Redesigning a nanobody against CyaY

The starting design is a nanobody modelled against the iron-sulfur cluster assembly protein CyaY from Rhodospirillales. It lays its CDR2 loop across the target's beta strands, with CDR1 and CDR3 alongside. All structures and binding effects described here come from computation, and none has been measured.

The target sequence is: MSLDESEFIKLAAQTLEKYLTAIEAVEPDDADADLQDGVLTIEFDDGRIFIVNRHVPLRQIWLSSPVSGAGHFDYQAGKWIAARDGRDLAVTLSAELSDLLNADVRLG

The starting nanobody is: QVQLQESGGGLVQPGGSLRLSCAASGTDIRKKNLGWYRQAPGKERELVASILVSDMTYYAESVEGRFTISRDNVKNTLYLQMNSLKPEDTAMYYCRDEFSESWGQGTQVTVSS

Modelled complex:
Amino acid sequence: MSLDESEFIKLAAQTLEKYLTAIEAVEPDDADADLQDGVLTIEFDDGRIFIVNRHVPLRQIWLSSPVSGAGHFDYQAGKWIAARDGRDLAVTLSAELSDLLNADVRLG
Amino acid sequence: QVQLQESGGGLVQPGGSLRLSCAASGTDIRKKNLGWYRQAPGKERELVASILVSDMTYYAESVEGRFTISRDNVKNTLYLQMNSLKPEDTAMYYCRDEFSESWGQGTQVTVSS
């Protein structure tokens, strides 16, 4: 059973705000994070950009990662899970950002 | 208020092509998730294609390979290129950004056999 639109928008917003807060708490020297209108952008000084975006019609969060490429995540039991391979969005981003920032980034 | 104006619909034979346009004002389409929807008589409105700020795209299975969504940031316009049109594509077509709570008048596409 899919989420209704307003429930999805709220959950996605909460997720992206939580991610923004966690990233900012790291105080990264070489990246800036910004969240506007359901789009979380993490831009590194070298020009690499993560974009975490909501897709309201499909009730998904979509990831564009310079490390792992595109991902489409459904909300399942409190987590955002990729339909293609079962990976967890928070775990994926935590690992990729921790590697790039040389810091312990915990999003989930 | 974002205003989106659909155009480019018409009557076409099966196998033909049309390009729909969605001219935007009051917003920068580079910063919006956008989509094309359609509604055939007696049916619910359905998502046809979408393009996100990241440039990632989605297509409904029924149109994949035949339709292409794109945007022109200079003209601030969203497009839907529709190729290999079928009678089943007959519908009123609408463009919408993620935050709009209203629908425009749409543009009619009619594919007659």

Numbering runs sequentially along each chain rather than following an antibody scheme. In CDR2, the binder's Leu52, Met56 and Tyr58 gather around the target's Trp62, while its Ser50 hydrogen bonds to target His55. Its Val53 and Ser54 rest against target Val39 and Ile51, and framework Leu47 meets target Pro57. In CDR1, Lys32 forms a salt bridge with target Asp37, and Asn33 hydrogen bonds to target Asn53 and the backbone of Arg54. From CDR3, Glu98 pairs with that arginine and Phe99 lies against it.

Every mutation below is in the binder. Each mutant is built from and compared with the best design so far, called the reference, which changes only when a mutant improves on it.

Lys31→Ser/Leu52→Pro/Met56→Ile is a poorer predicted binder than the starting design. Lys31 has no lasting hold on the target, but Leu52 lies against target Asn53, His55 and Trp62, and Met56 stretches across Trp62, Leu63, Ser64, Ala70 and His72. The mutant cannot be placed reliably, so its contacts are unknown. Shortening both hydrophobic side chains may leave Trp62 poorly covered.

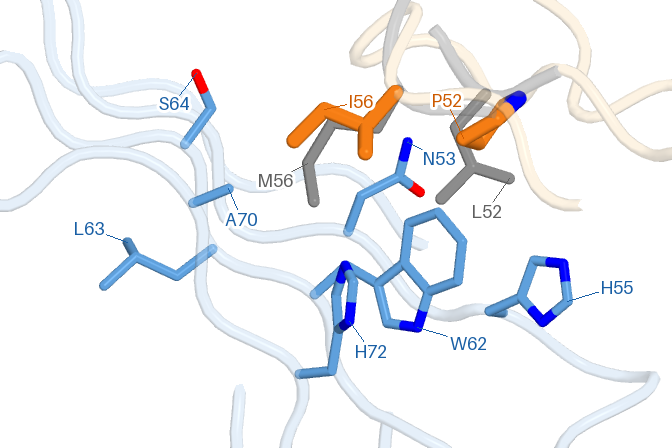
Met56→Ile and Leu52→Pro overlaid on the reference pose near target His55 and Trp62, with old side chains gray, new ones orange and target residues blue. Each close-up shows one of several predicted models, with close polar atoms joined by dashes; a bond that most other predictions lack is treated as absent in the text.

Lys31→Phe/Asn33→Asp/Met56→Leu is predicted to weaken binding, and its position on the target is uncertain. Aspartate lacks the amide hydrogens that Asn33 can donate to target Asn53 and the Arg54 backbone. Leucine keeps position 56 hydrophobic but is branched and has less reach than methionine. Either change could matter, as could the new aromatic ring in CDR1.

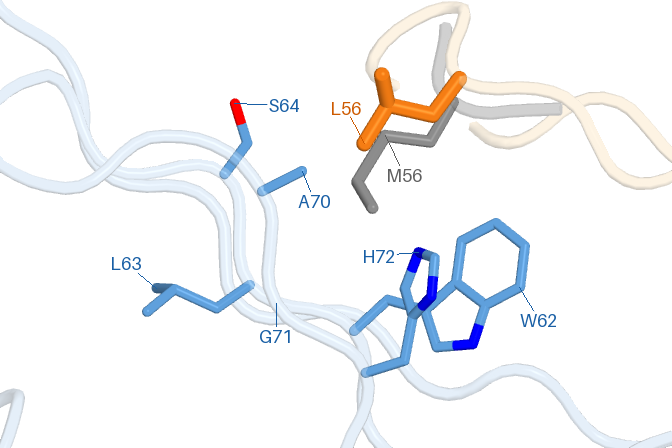
Met56→Leu overlaid on the reference pose, beside target Trp62, Ser64 and His72.

Lys31→Ser/Leu52→Pro is expected to reduce affinity. No dependable binding mode emerges even with Met56 intact. Since Lys31 makes no regular contact, proline is the likelier cause: it restricts the CDR2 backbone and cannot reach as far as leucine toward target His55 and Trp62.

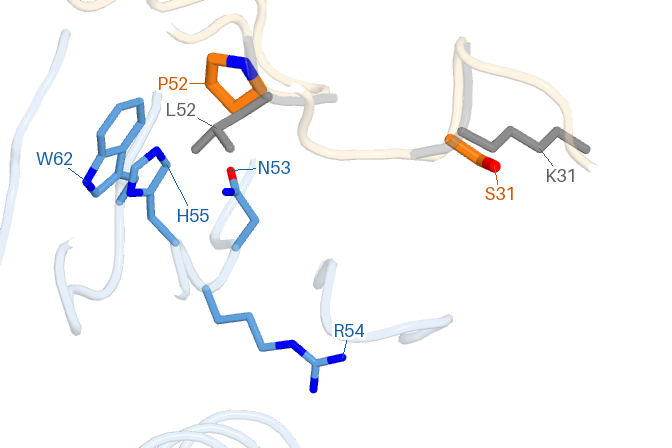
Leu52→Pro and Lys31→Ser, with target Asn53, His55 and Trp62.

Asp28→Asn/Ser100→Thr/Glu101→Gly is predicted to be harmless, leaving binding about the same. None of these CDR1 and CDR3 positions consistently touches the target before or after. The binder's Glu98 loses its salt bridge to target Arg54 and its contact with Val56, while Ser50 settles against target His55. That salt bridge may therefore be dispensable.

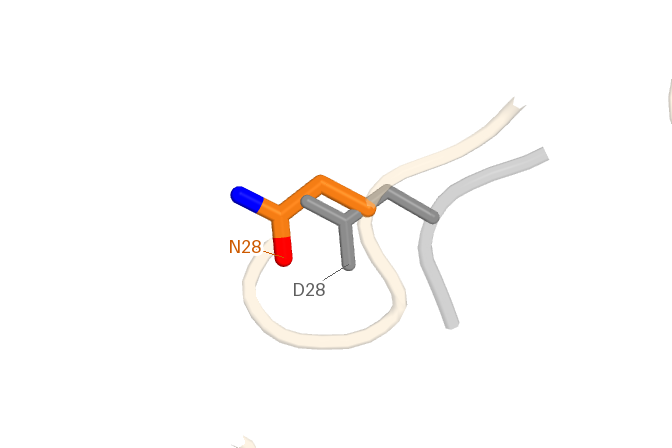
Asp28→Asn, with no target residue close enough to draw.

Met56→Ile/Phe99→Ile is predicted to be harmful, and no trustworthy complex results. It replaces the flexible methionine beside target Trp62 and the aromatic ring against target Asp37 and Arg54. Isoleucine branches close to the backbone and might fit either site less well, but the pair does not show which is responsible.

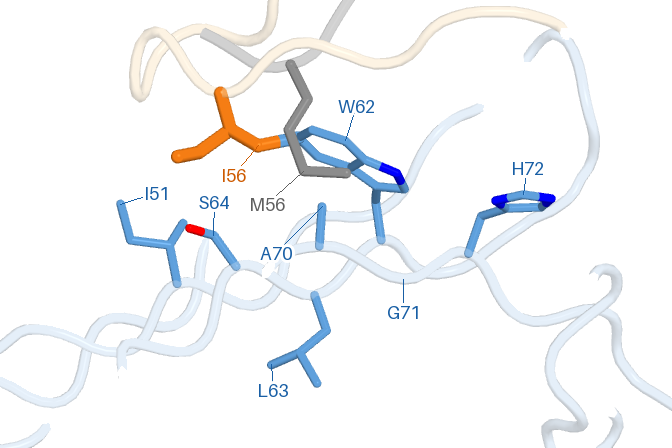
Met56→Ile beside target Ile51, Trp62 and Ser64.

Ser50→Asp/Arg96→Lys is predicted to strengthen binding greatly and becomes the reference. Asp50 keeps the hydrogen bond to target His55, and a charged carboxylate can be a stronger partner for a histidine NH than a serine hydroxyl is. Position 96, in CDR3, stays clear of the target with either residue. The gain comes although the binder's Asn33 loses its hydrogen bonds and Glu98 leaves target Val56. Asp50 is the plausible source, but the mutations are not tested separately.

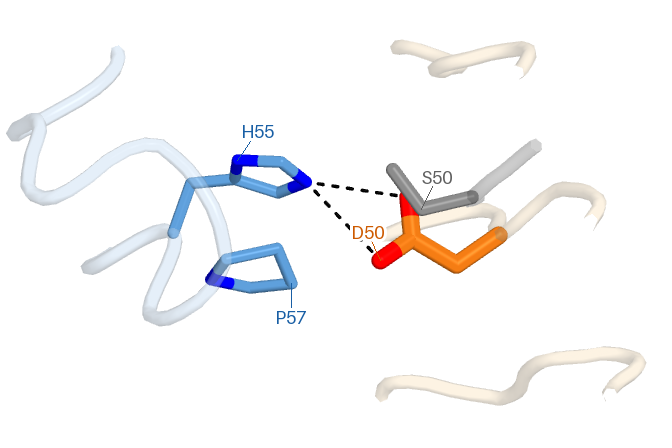
Ser50→Asp with target His55 and Pro57.

Asp28→Asn/Lys31→Leu/Asp50→Ser is a poorer predicted binder than this new reference. Positions 28 and 31 remain out of regular contact. Ser50 still hydrogen bonds to target His55, and the binder's Asn33 recovers its bonds to target Asn53 and the Arg54 backbone. Extra hydrogen bonds apparently do not make up for the missing carboxylate.

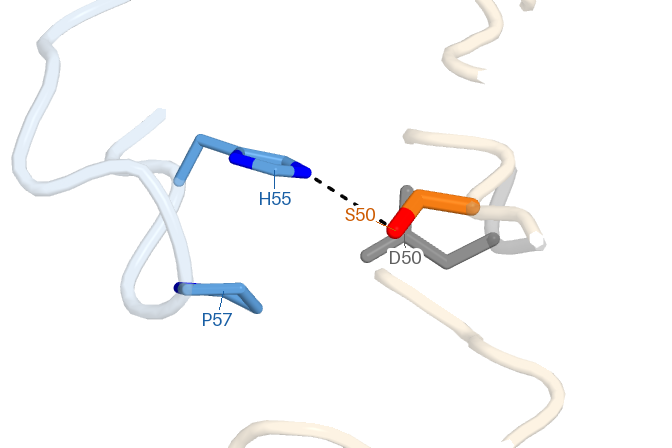
Asp50→Ser beside target His55 and Pro57.

Lys32→Arg/Asp50→Ser/Glu101→Gly is expected to reduce affinity. Arg32 turns a marginal contact with target Asp37 into a salt bridge, Ser50 sits against target His55 and bonds to it, and Asn33 regains its hydrogen bonds. Position 101 stays off the target, while Glu98 trades its bridge to target Arg54 for contact with Pro57. The loss of Asp50 again looks like the main cost.

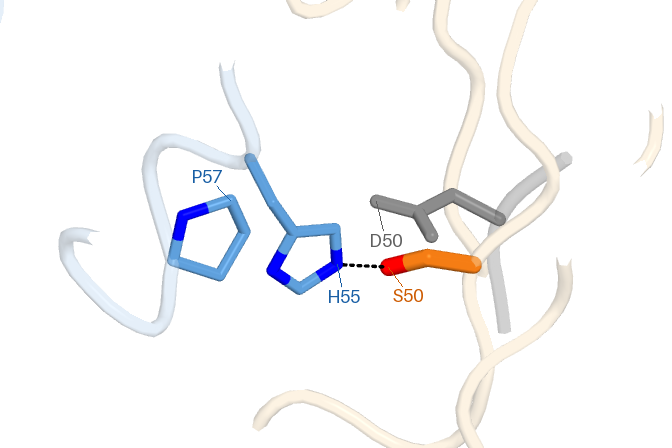
Asp50→Ser, shown with target His55 and Pro57.

Leu52→Val/Val53→Leu/Phe99→Trp is predicted to weaken binding sharply, and the model cannot settle on a placement. Valine shortens the side chain lying against target His55 and Trp62, while leucine and tryptophan add bulk at target Val39 and Arg54 respectively. All remain hydrophobic, which suggests that shape matters here as well as oiliness.

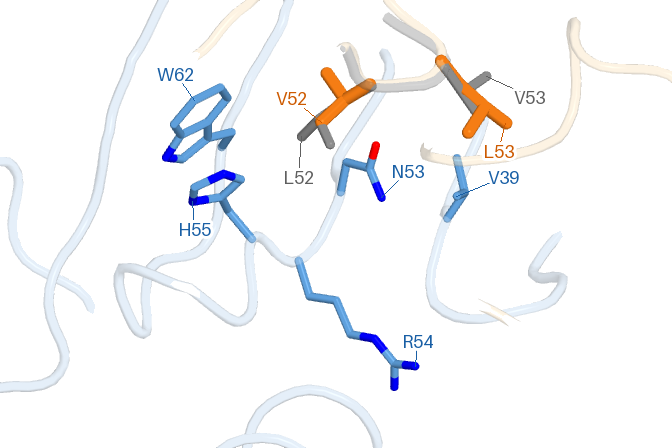
Leu52→Val and Val53→Leu overlaid on the reference pose, near target Val39, His55 and Trp62.

Asn33→His/Leu52→Ile/Glu98→Asp is predicted to be harmful. Ile52 still meets target Asn53 and Trp62 but loses His55, perhaps because its branch sits nearer the backbone than leucine's. His33 only grazes target Arg54, His55 and Pro57, adding little over the loosely placed asparagine. The shorter Asp98 keeps the salt bridge to target Arg54, so the lost His55 contact is the clearest suspect.

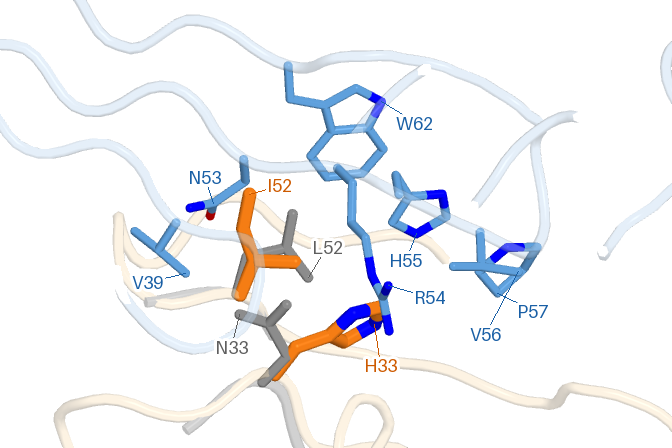
Leu52→Ile and Asn33→His among target Asn53, Arg54, His55 and Trp62.

Asp50→Ser/Phe99→Ile is a poorer predicted binder. Serine keeps its bond to target His55 and nestles against the ring, and Asn33's hydrogen bonds return. Ile99 touches target Asp37 but, unlike phenylalanine, misses Arg54. The binder's Glu98 also loses its bridge to that arginine, and its Glu101 comes near target Glu5, where like charges should repel. Any of these changes could add to the cost of removing Asp50.

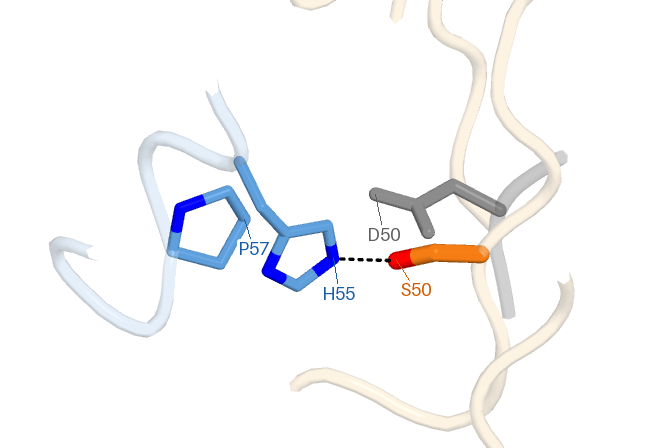
Asp50→Ser next to target His55 and Pro57.

Leu52→Gly/Val53→Thr/Thr57→Trp is expected to reduce affinity severely, leaving no credible docking arrangement. Glycine removes the whole side chain from target Asn53, His55 and Trp62, and threonine puts a hydroxyl against the nonpolar Val39. A large ring at position 57, where threonine only brushes target Trp62, seems unable to compensate.

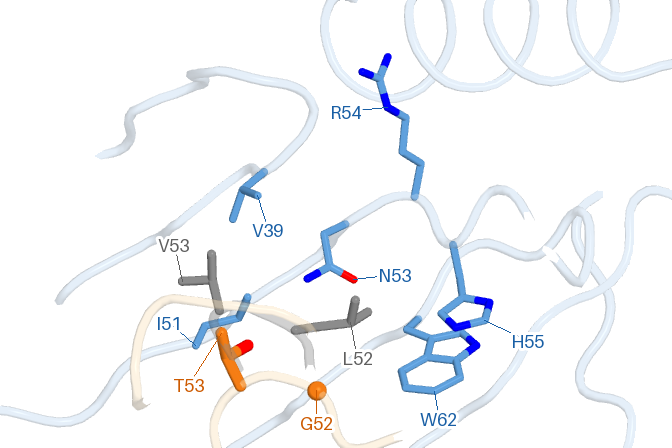
Leu52→Gly and Val53→Thr with target Val39, His55 and Trp62.

Val53→Tyr/Ser54→Leu/Phe99→Lys is a much poorer predicted binder, with no reliable position on the target. The small CDR2 residues against target Val39 and Ile51 both grow, which may crowd the strands. Lys99 could pair with target Asp37, but it would also bring a positive charge next to Arg54.

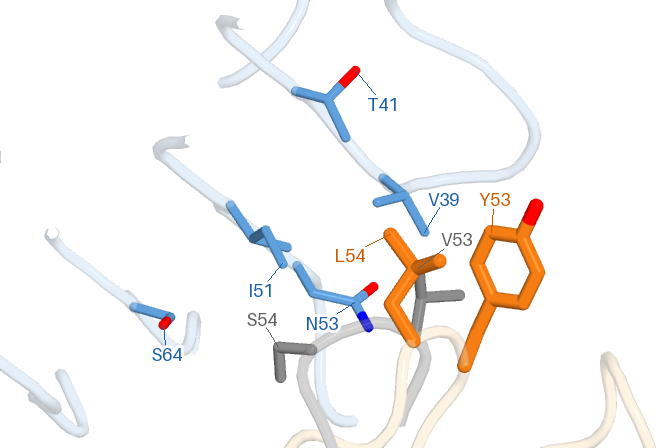
Ser54→Leu and Val53→Tyr near target Val39, Thr41 and Ile51.

Asn33→Asp/Ser54→Lys/Tyr58→His is predicted to be very harmful, and its contacts cannot be read with confidence. Asp33 adds charge where asparagine only skims target Asn53 and Arg54. Lys54 puts a long, charged side chain by the hydrophobic target Ile51, and His58 offers target His55 and Leu58 a smaller, more polar ring. The two CDR2 changes look the least suited to their surroundings.

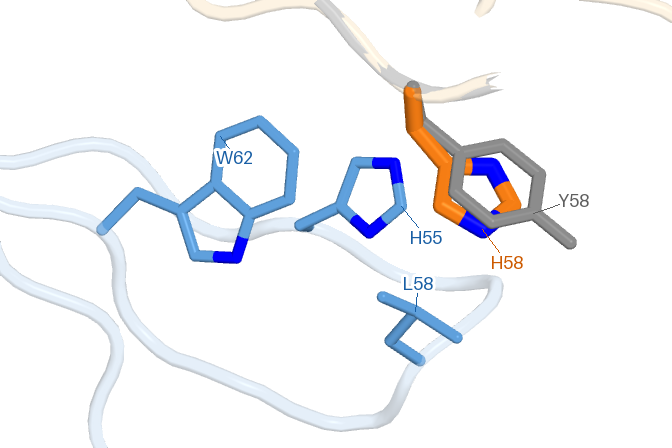
Tyr58→His overlaid on the reference pose, with target His55, Leu58 and Trp62.

Lys31→Ser/Asp50→Ser is predicted to weaken binding. Position 31 stays away from the target, Ser50 bonds to target His55, and Asn33's hydrogen bonds reappear as Glu98 loses its bridge to target Arg54. Every return to serine has now scored a predicted loss with different companion mutations, which strongly suggests that aspartate is the better partner for His55.

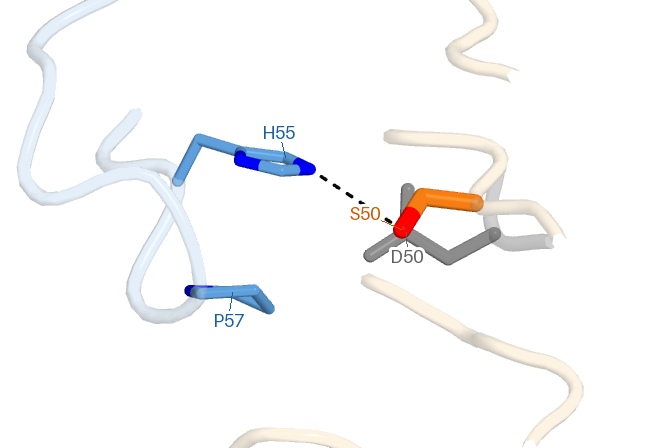
Asp50→Ser in its site by target His55 and Pro57.

Tyr58→Asn/Phe99→Val is expected to reduce affinity substantially, and no convincing complex is found. Both aromatic rings are gone, one from target His55 and Leu58 and the other from target Asp37 and Arg54. Both mutants that shrink Tyr58 fare badly, so its broad ring probably matters, although neither changes it alone.

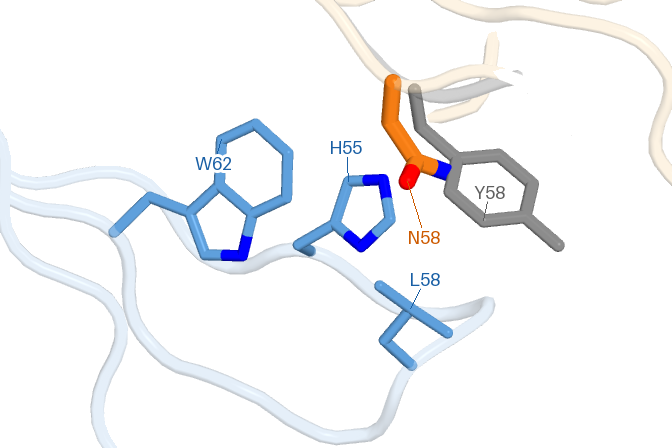
Tyr58→Asn beside target His55, Leu58 and Trp62.

Ile29→Val/Lys32→Ser/Phe99→Ile is a better predicted binder and becomes the reference. Position 29 in CDR1 remains off the interface, Ser32 gives up lysine's faint contact with target Asp37, and Ile99 keeps Asp37 but loses Arg54. The binder's Asn33 regains a hydrogen bond to target Asn53, while Glu98 loses its salt bridge. These contacts do not readily explain the gain. They do show that position 99 need not be aromatic, so the earlier losses with Ile99 may owe more to its companion mutations.

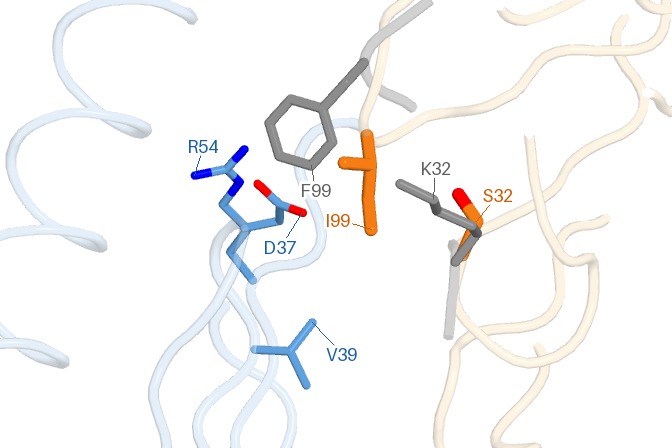
Phe99→Ile and Lys32→Ser with target Asp37, Val39 and Arg54.

Asn33→Asp/Leu52→Pro is predicted to weaken binding greatly. Asp33 exchanges hydrogen bonds with target Asn53 and the Arg54 backbone for a salt bridge to Arg54. Pro52 leaves target His55 and Trp62 and only grazes Asn53. The nanobody moves, bringing Lys31 and Val53 onto target Asp37 and Ser54 from target Ile51 to Val39, while Met56 loses target Leu63 and Ala70. The new bridge apparently cannot offset the missing leucine.

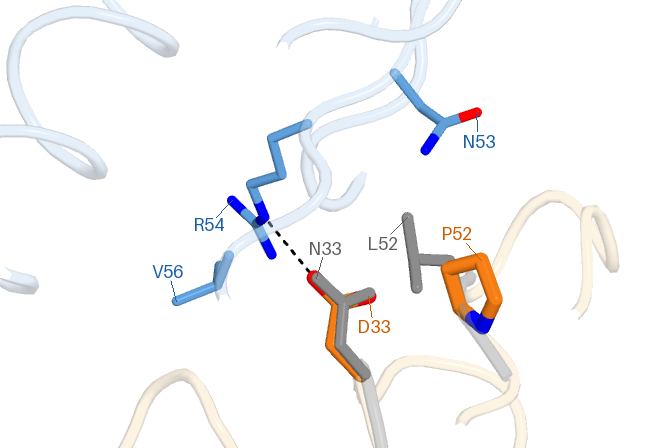
Leu52→Pro and Asn33→Asp near target Asn53, Arg54 and Val56, with the reference binder overlaid on the mutant's pose.

Asn33→Asp/Lys96→Arg/Glu101→Gly is expected to enhance affinity and is carried forward. Asp33 again swaps its hydrogen bonds for a salt bridge to target Arg54, and the nanobody moves similarly, with Lys31 and Val53 reaching target Asp37 and Ser54 passing from Ile51 to Val39. Met56 leaves target Leu63 and Leu52 leaves Asn53, but Leu52 still covers His55 and Trp62. Arg96 bridges to target Glu5, which lysine did not, and Gly101 removes a negative charge near that glutamate. Better charge matching probably explains the gain, though no single mutation can claim it. Asp33 has appeared only in poorer mutants until now, so its value seems to depend on the rest of the design.

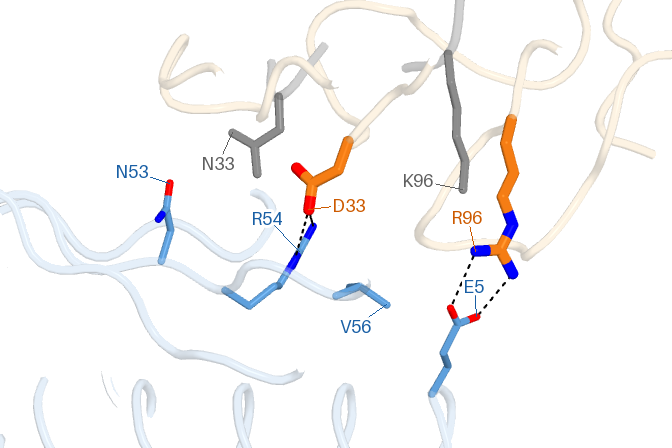
Asn33→Asp and Lys96→Arg with target Glu5, Asn53 and Arg54.

This mutant is the best design overall, a far better predicted binder than the start, with a confidently modelled interface. It carries Ile29→Val/Lys32→Ser/Asn33→Asp/Ser50→Asp/Phe99→Ile/Glu101→Gly, with position 96 back to its original arginine.

Its sequence is: QVQLQESGGGLVQPGGSLRLSCAASGTDVRKSDLGWYRQAPGKERELVADILVSDMTYYAESVEGRFTISRDNVKNTLYLQMNSLKPEDTAMYYCRDEISGSWGQGTQVTVSS

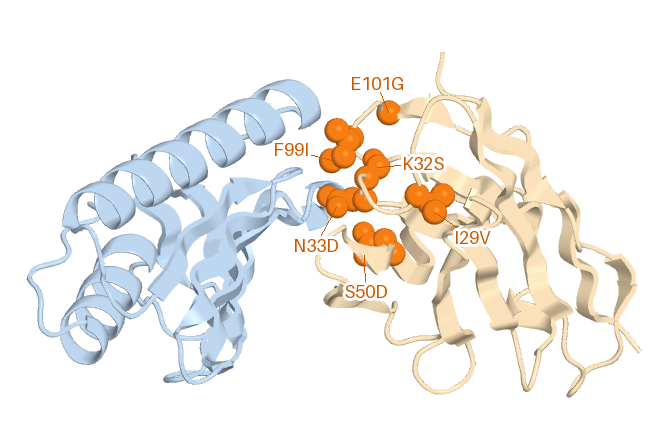
The whole final complex, with the target pale blue, the binder pale orange and side chains that differ from the start as orange spheres.

The predictions favor a binder that grips CyaY's His55 and Trp62 through CDR2. That means aspartate at 50 to hydrogen bond with His55, leucine at 52 and tyrosine at 58 to cover both rings, and a long, flexible methionine at 56 across target Ile51, Trp62 and Ser64. Small residues suit positions 53 and 54, near target Val39. Around this core, the favored design sets Asp33 and the nonpolar Ile99 against target Arg54, Arg96 against target Glu5, and Leu47 and Glu98 against target Pro57.

The predictions disfavor returning to serine at 50, any tested replacement of Leu52, Met56 or Tyr58, and added bulk at 53 or 54. A negative charge at 101, near target Glu5, also seems best avoided. These preferences are inferred from combined mutations, but they suggest that an added salt bridge or hydrogen bond is worthwhile only while the CDR2 core stays intact.